# Mutating a nanobody against a Pristionchus ubiquitin-like protein

Target, a ubiquitin-like domain-containing protein from Pristionchus (possibly one domain of it): MDQLQSSDGVTVKLVLVCGKSASFLFPSTSTAGEITEAVHVDWPSEWEDEKVENSSMLKLIYHGRFLHGSVSLQTLGFEAGSATAMHLVTRESLPQPDSKEKQSNRKQRRCCNCCSLS

Starting nanobody: EVQLVESGGGLVRAGGSLRLSCAASLRSSKLRIRVMGWFRQDPGKEREFVAAIFWFFDSASYPDSVKGRFTISKDNARNAVYLQMNNLKPEDTAVYYCAVRLPHVTVPGEYDYWGQGTQVTVSS

Predicted structure:
């Protein structure tokens, strides 16, 4: 029996580039940065091949655009009881000591080919 | 894998207060609480959301029907939540259930484990 009367938070289905997905529950006041941090802390075991070193390497895409880390679900118009879907992607968001060329083989071994997200 | 024990229900006059408690016993040190909450239900009716607290975010959520009257709080060390119910009304009479969400829930809108419930009766 489905939960009939839940208004405890916003349900966000996160979809990886490889097509794996999982649903998470967040307060409407959560920001994109808090969401990526919470997901990193409670990383699904089914996603182990896609695990990153820290939460700053994770980005959310909503309606084809990256969300700034300070954008909240509430700002996007979501309230408790709402549901939505977003893409969760890995992206270099901090200076890296090396170029992206060295990552091609590793991305192919994790989940799917290292595809352009654009 | 989680056992929930509620306490604190009883009979109270309208306008009075009660404090409900719920302690979670986690069978494994790998289990984490994501959300703990309270629901209430009369026989033959749908279960109604009352309050929830998000463990990581330390944030509470309430429906309009109880906002300002009920307060949920948590005790991390005891894996427990409390529901302070003030200015109680006869329509708050129900069985109150504690529930918990764990990480990695694949069924939207569902709580993973439920307590047995505690009766709250508010007399006129």
């Amino acid at each position: 029996m489905d939960q009939l009367q839940s208004s405890d938070g916003v349900t966000v289905k996160l979809v990886l580039v490889c097509g794996k997905s999982a649903s998470f529950l967040f307060p409407s006041t959560s920001t994109a940065g808090e969401i990526t941090e919470a997901v990193h802390v409670d990383w699904p075991s089914e996603w182990e091949d896609e695990k990153v070193e820290n939460s700053s390497m994770l980005k959310l895409i909503y309606h084809g655009r990256f969300l700034h880390g300070s954008v909240s679900l509430q700002t996007l118009g979501f309230e408790a009881g709402s549901a939505t879907a977003m893409h969760l992607v890995t992206r270099e968001s901090l200076p890296q000591p090396d170029s992206k060329e060295k990552q091609s083989n590793r991305k192919q071994r994790r989940c799917c080919n290292c595809c352009s997200l654009s | 894998e989680v056992q929930l024990v509620e306490s604190g229900g009883g009979l109270v006059r309208a306008g009075g207060s009660l404090r409900l408690s719920c302690a979670a016993s986690l069978r494994s040190s790998k289990l984490r609480i994501r959300v703990m909450g309270w629901f209430r239900q009369d026989p033959g009716k749908e279960r109604e959301f009352v309050a929830a607290i998000f463990w990581f975010f330390d944030s509470a959520s309430y429906p309009d029907s109880v906002k300002g009257r009920f307060t949920i709080s948590k005790d991390n060390a005891r894996n427990a939540v409390y529901l302070q119910m003030n200015n109680l009304k006869p329509e708050d009479t129900a069985v109150y259930y504690c529930a918990v969400r764990l990480p990695h829930v694949t069924v939207p809108g569902e709580y993973d484990y439920w307590g047995q419930g505690t009766q709250v009766t508010v007399s006129s």

The site spans the target's strand residues S23 to F26, the following loop with P27 and T29, a helix bearing E34, E37, A38 and V41, and loops around D8 and D42. Numbering is sequential along each chain, not by an antibody scheme.

All structures and effects here come from a prediction model, and real binding may differ. Each round mutates the best nanobody so far, called the reference.

## Round 1: F54I

F54, in CDR2, rests against target D8, L25, F26 and P27. The predicted affinity of the F54I variant comes out far behind the reference. The model finds no reliable binding arrangement, suggesting that a smaller, branched side chain cannot replace the flat ring.

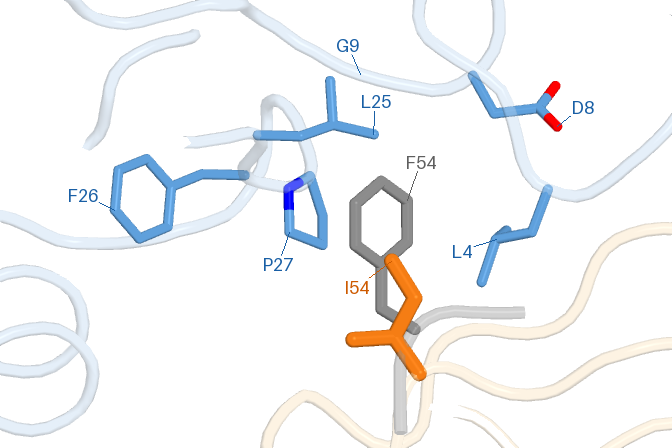
F54I near target D8, L25, F26 and P27, with the old side chain gray, the new one orange and target residues blue. Only one of the repeated predictions is pictured each time, with dashes for its possible hydrogen bonds; the discussion ignores those that don't recur across predictions.

## Round 2: V105I

V105, in CDR3, only grazes target S23. The complex bearing V105I is predicted to be tighter, and it becomes the reference. Isoleucine lies against target F24 and L25, so its extra carbon probably brings hydrophobic surface within reach. Binder S59 also gains a hydrogen bond to target T29.

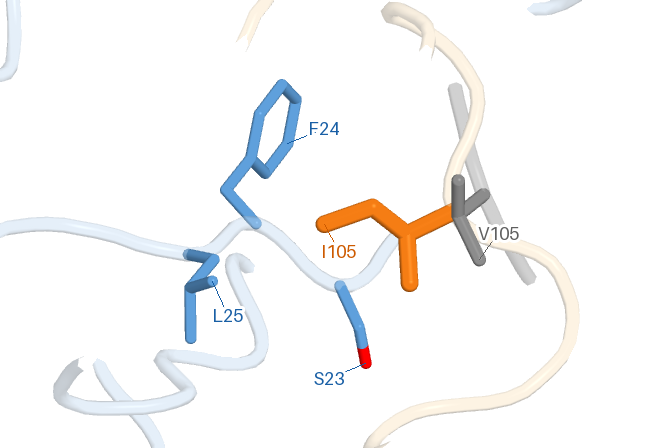
V105I beside target S23, F24 and L25.

## Round 3: F57L

F57, in CDR2, contacts target F26, P27, S30, E34 and A38. The F57L variant is expected to bind much more weakly than the reference. Leucine keeps these contacts except S30, but binder F54 loses target D8, and binder S59 loses target P27 and T29. The full ring may help seat the whole loop.

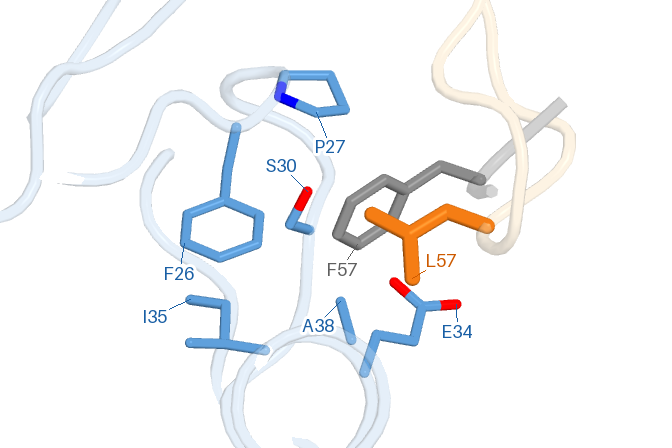
F57L among target F26, P27, S30, E34 and A38.

## Round 4: Y111D

Y111, in CDR3, leans on target D8 and hydrogen-bonds to it. With Y111D, modelled affinity falls behind the reference. Aspartate makes no lasting contact, the nanobody shifts, and its R101 loses a salt bridge to target D8. Losing the tyrosine's support probably matters, and charge repulsion may add to the cost.

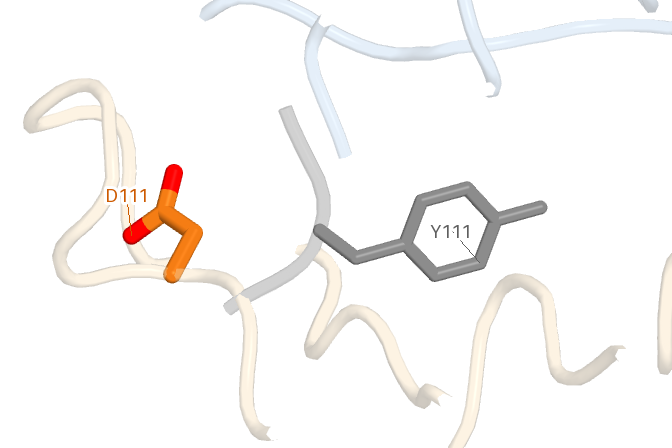
Y111D, with the old binder laid onto the new pose and no target residue close enough to draw.

## Round 5: R101A

R101, in CDR3, forms a salt bridge with target D8 and lies along target L25. The R101A complex is predicted to be far looser than the reference. No dependable pose emerges, plausibly because alanine supplies neither the charge nor the long aliphatic stem.

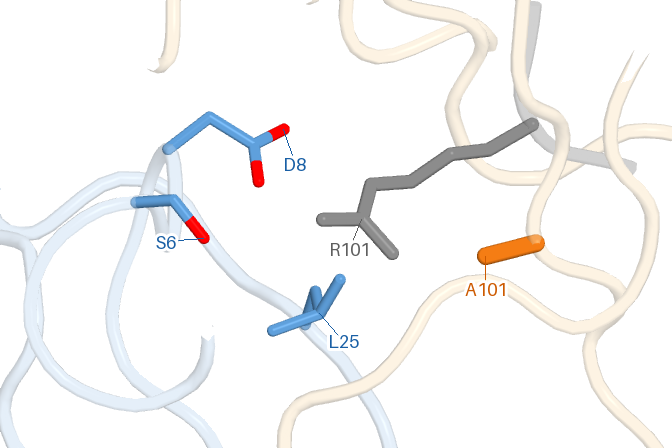
R101A near target S6, D8 and L25.

## Round 6: F57Y and Y111N

Binder F57 sits between target F26, P27 and the helix, while binder Y111 bonds to target D8. The double variant is expected to show much weaker binding than the reference. The model cannot place it convincingly. An added hydroxyl at 57 or the missing ring at 111 could be responsible; this round cannot separate them.

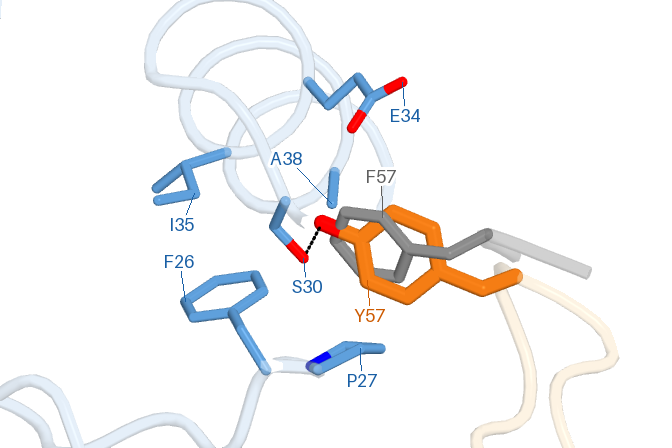
F57Y among target F26, P27, S30, E34 and A38.

## Round 7: Y111H

Y111H puts a smaller ring in place of the tyrosine that engages target D8. Its computed affinity trails the reference. Histidine holds no steady contact, the pose moves, and binder S59 loses target P27 and T29. Since a largely neutral ring also costs affinity in the model, tyrosine's reach and hydroxyl seem to matter.

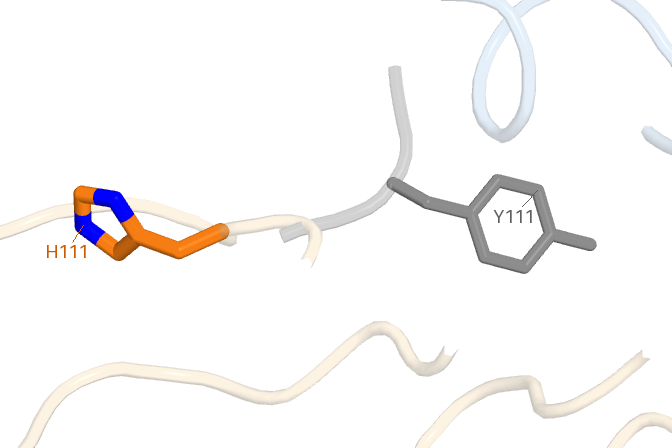
Y111H, with the old binder laid onto the new pose and no target residue near enough to show.

## Round 8: R32E and R101F

R32, in CDR1, forms a salt bridge with target D42, as binder R101 does with target D8. The complex with R32E and R101F is predicted to be much looser than the reference. No credible pose is found. Both mutations remove a positive charge facing an aspartate, and their separate costs are unknown.

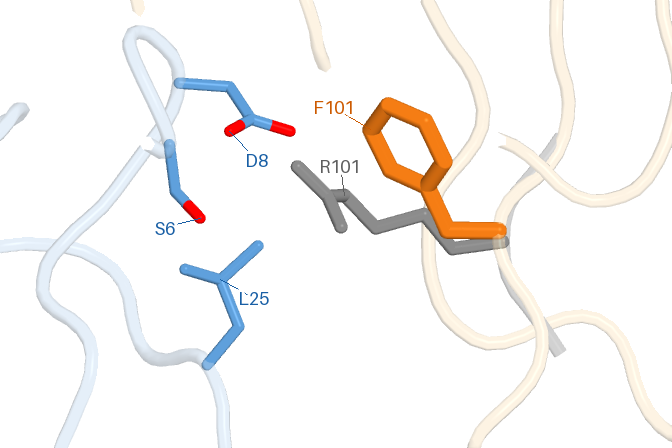
R101F near target S6, D8 and L25, with the variant laid onto the earlier design's pose.

## Round 9: F56W

F56, in CDR2, lies on the target helix at E37, A38 and V41. The F56W variant is expected to bind more weakly than the reference. Tryptophan touches the same residues, so the contacts do not explain the loss.

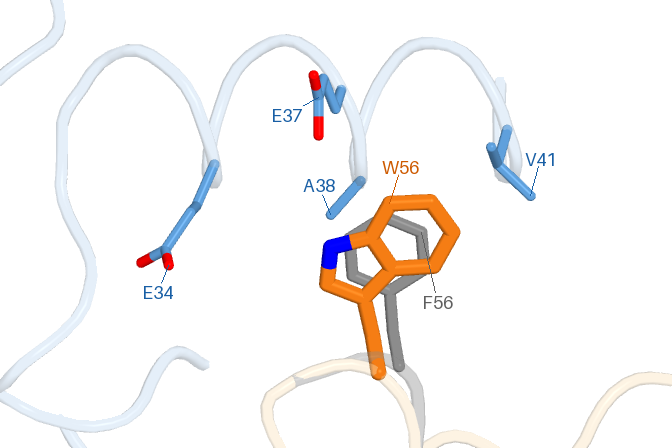
F56W against target E37, A38 and V41.

## Round 10: F56Y

F56Y adds a hydroxyl to that same ring on target E37, A38 and V41. Predicted affinity comes out far below the reference. Tyrosine retains only V41, and binder S59 loses its bond to target T29. Together with tryptophan, this suggests the spot favors an unadorned phenyl ring over larger, more polar ones.

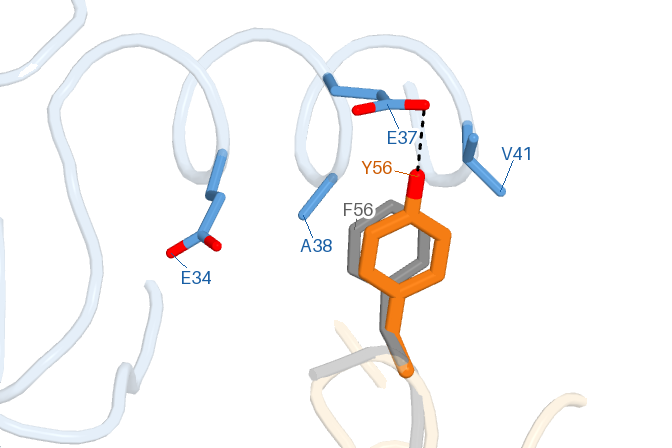
F56Y beside target E37, A38 and V41.

## Round 11: F56G and V107I

F56G removes the ring from the target helix, while V107I enlarges a CDR3 residue that just brushes target L4. The modelled complex is looser than the reference. Neither new residue keeps a stable contact, and binder F57 loses target S30 and E34. The missing ring is a plausible cause, though neither mutation is tested alone.

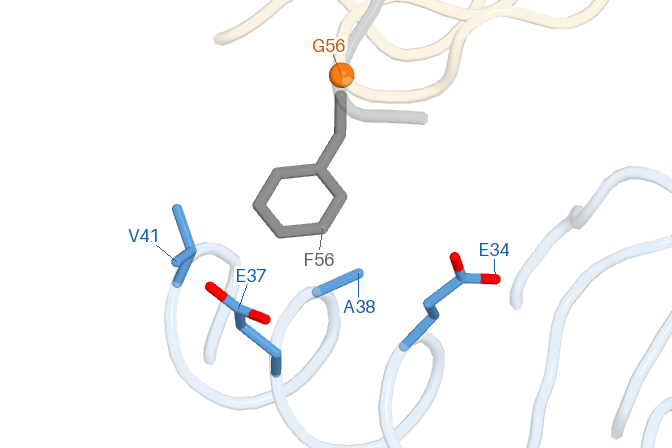
F56G near target E37, A38 and V41.

## Round 12: P103S

P103, in CDR3, rests on target D42. The P103S variant is expected to bind more strongly and becomes the reference. Serine itself hardly reaches D42, but the pose shifts: binder H104 gains a backbone-to-backbone hydrogen bond with target L25 and settles against target F26 and A38. Removing proline's constraint probably lets the loop fit better, despite the loss of binder R32's salt bridge.

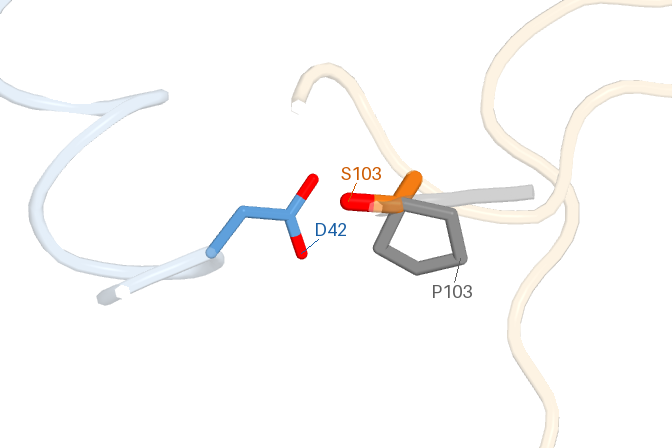
P103S next to target D42.

## Round 13: F54Y

F54Y adds a hydroxyl to the ring contacting target D8, L25, F26 and P27. Its predicted affinity lands far behind the reference. Tyrosine keeps those contacts and even hydrogen-bonds to the backbone of D8, so the contacts leave the drop unexplained. Alongside F54I, it suggests a close fit to phenylalanine.

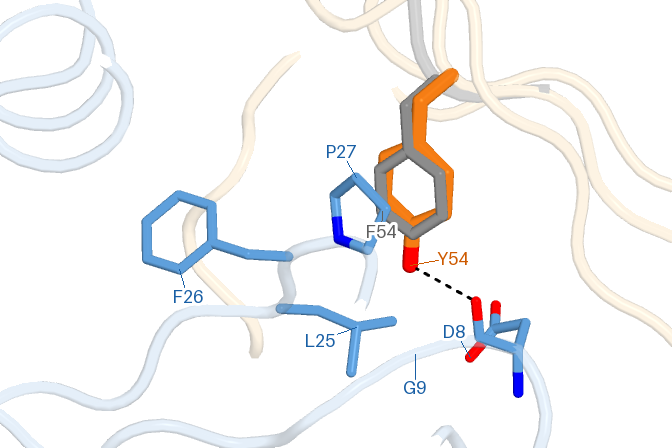
F54Y among target D8, L25, F26 and P27.

## Round 14: S59G

S59, in CDR2, touches target P27 and hydrogen-bonds to target T29. The S59G complex is predicted to be about as tight as the reference, which stays unchanged. Glycine only skims both residues, but the backbone of binder D58 now bonds to target T29, perhaps compensating.

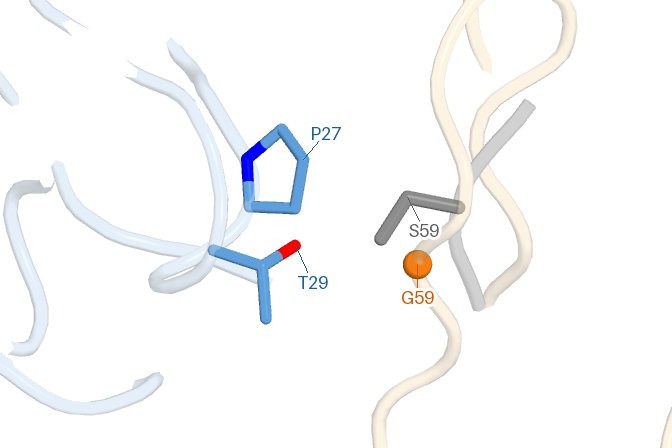
S59G beside target P27 and T29.

## Round 15: T106V and P108N

T106, in CDR3, pairs its backbone with target S23 and contacts target S23, F24 and L25; nearby P108 grazes target Q5 and S6. The double variant is expected to bind more strongly and becomes the reference. V106 keeps the backbone bond and trades target L25 for L4, while N108 scarcely meets L4. Swapping a hydroxyl for a methyl may suit these hydrophobic neighbors, but either mutation could account for the gain.

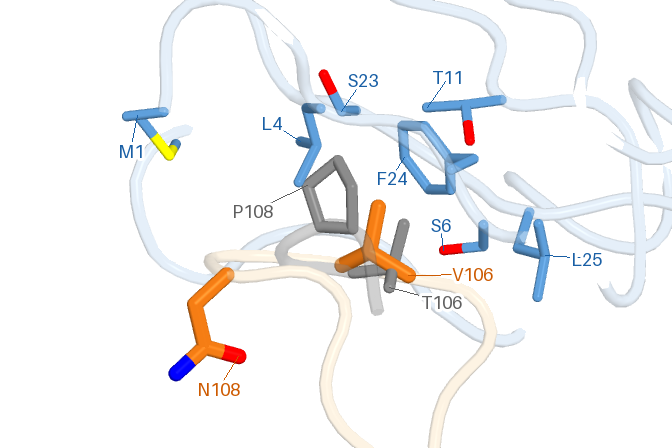
T106V and P108N near target L4, S6, S23, F24 and L25.

## Round 16: A52L

A52, in CDR2, makes only glancing contact with target D8. With A52L, computed affinity comes out behind the reference. Leucine presses on D8, while binder F54 loses its contact there and binder R101 loses its salt bridge. The added bulk seems to crowd out more useful partners.

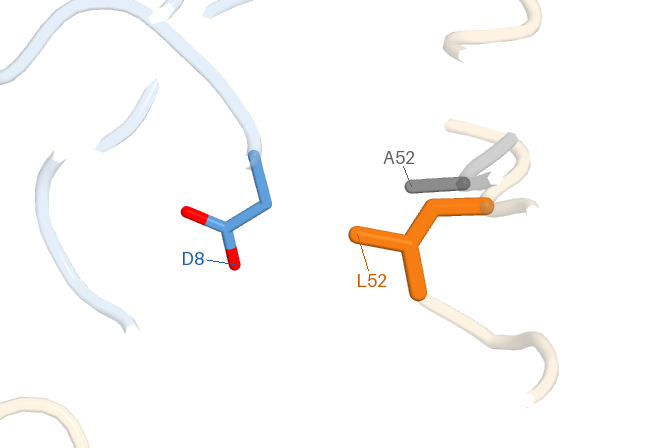
A52L next to target D8.

## The resulting nanobody

The best design carries P103S, V105I, T106V and P108N, all in CDR3. Its modelled interface is confident, and it is predicted to bind far better than the starting nanobody.

Final sequence: EVQLVESGGGLVRAGGSLRLSCAASLRSSKLRIRVMGWFRQDPGKEREFVAAIFWFFDSASYPDSVKGRFTISKDNARNAVYLQMNNLKPEDTAVYYCAVRLSHIVVNGEYDYWGQGTQVTVSS

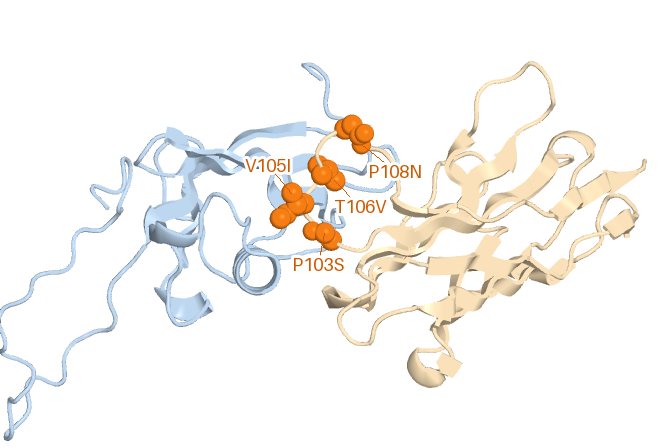
The whole final complex, with the target pale blue, the binder pale orange and side chains that differ from the start as orange spheres.

## What this target wants

The predictions favor phenylalanine at binder positions 54, 56 and 57, covering target L25 to P27 and the adjoining helix. Smaller replacements and added hydroxyls both fare poorly, as does tryptophan at 56, even when contacts look intact.

Around target D8, they favor the positive charge of binder R101, the hydrogen-bonding ring of Y111 and a small residue at 52. Removing these partners or crowding them is best avoided. At target D42, binder R34 keeps its salt bridge, whereas that of R32 appears dispensable. The side chain of binder S59 also seems optional.

Along the target strand from S23 to F26, the predictions favor a CDR3 with serine rather than proline at 103, backbone hydrogen bonds from H104 and V106, and hydrophobic isoleucine at 105. Valine at 106 and asparagine at 108 are supported only as a pair.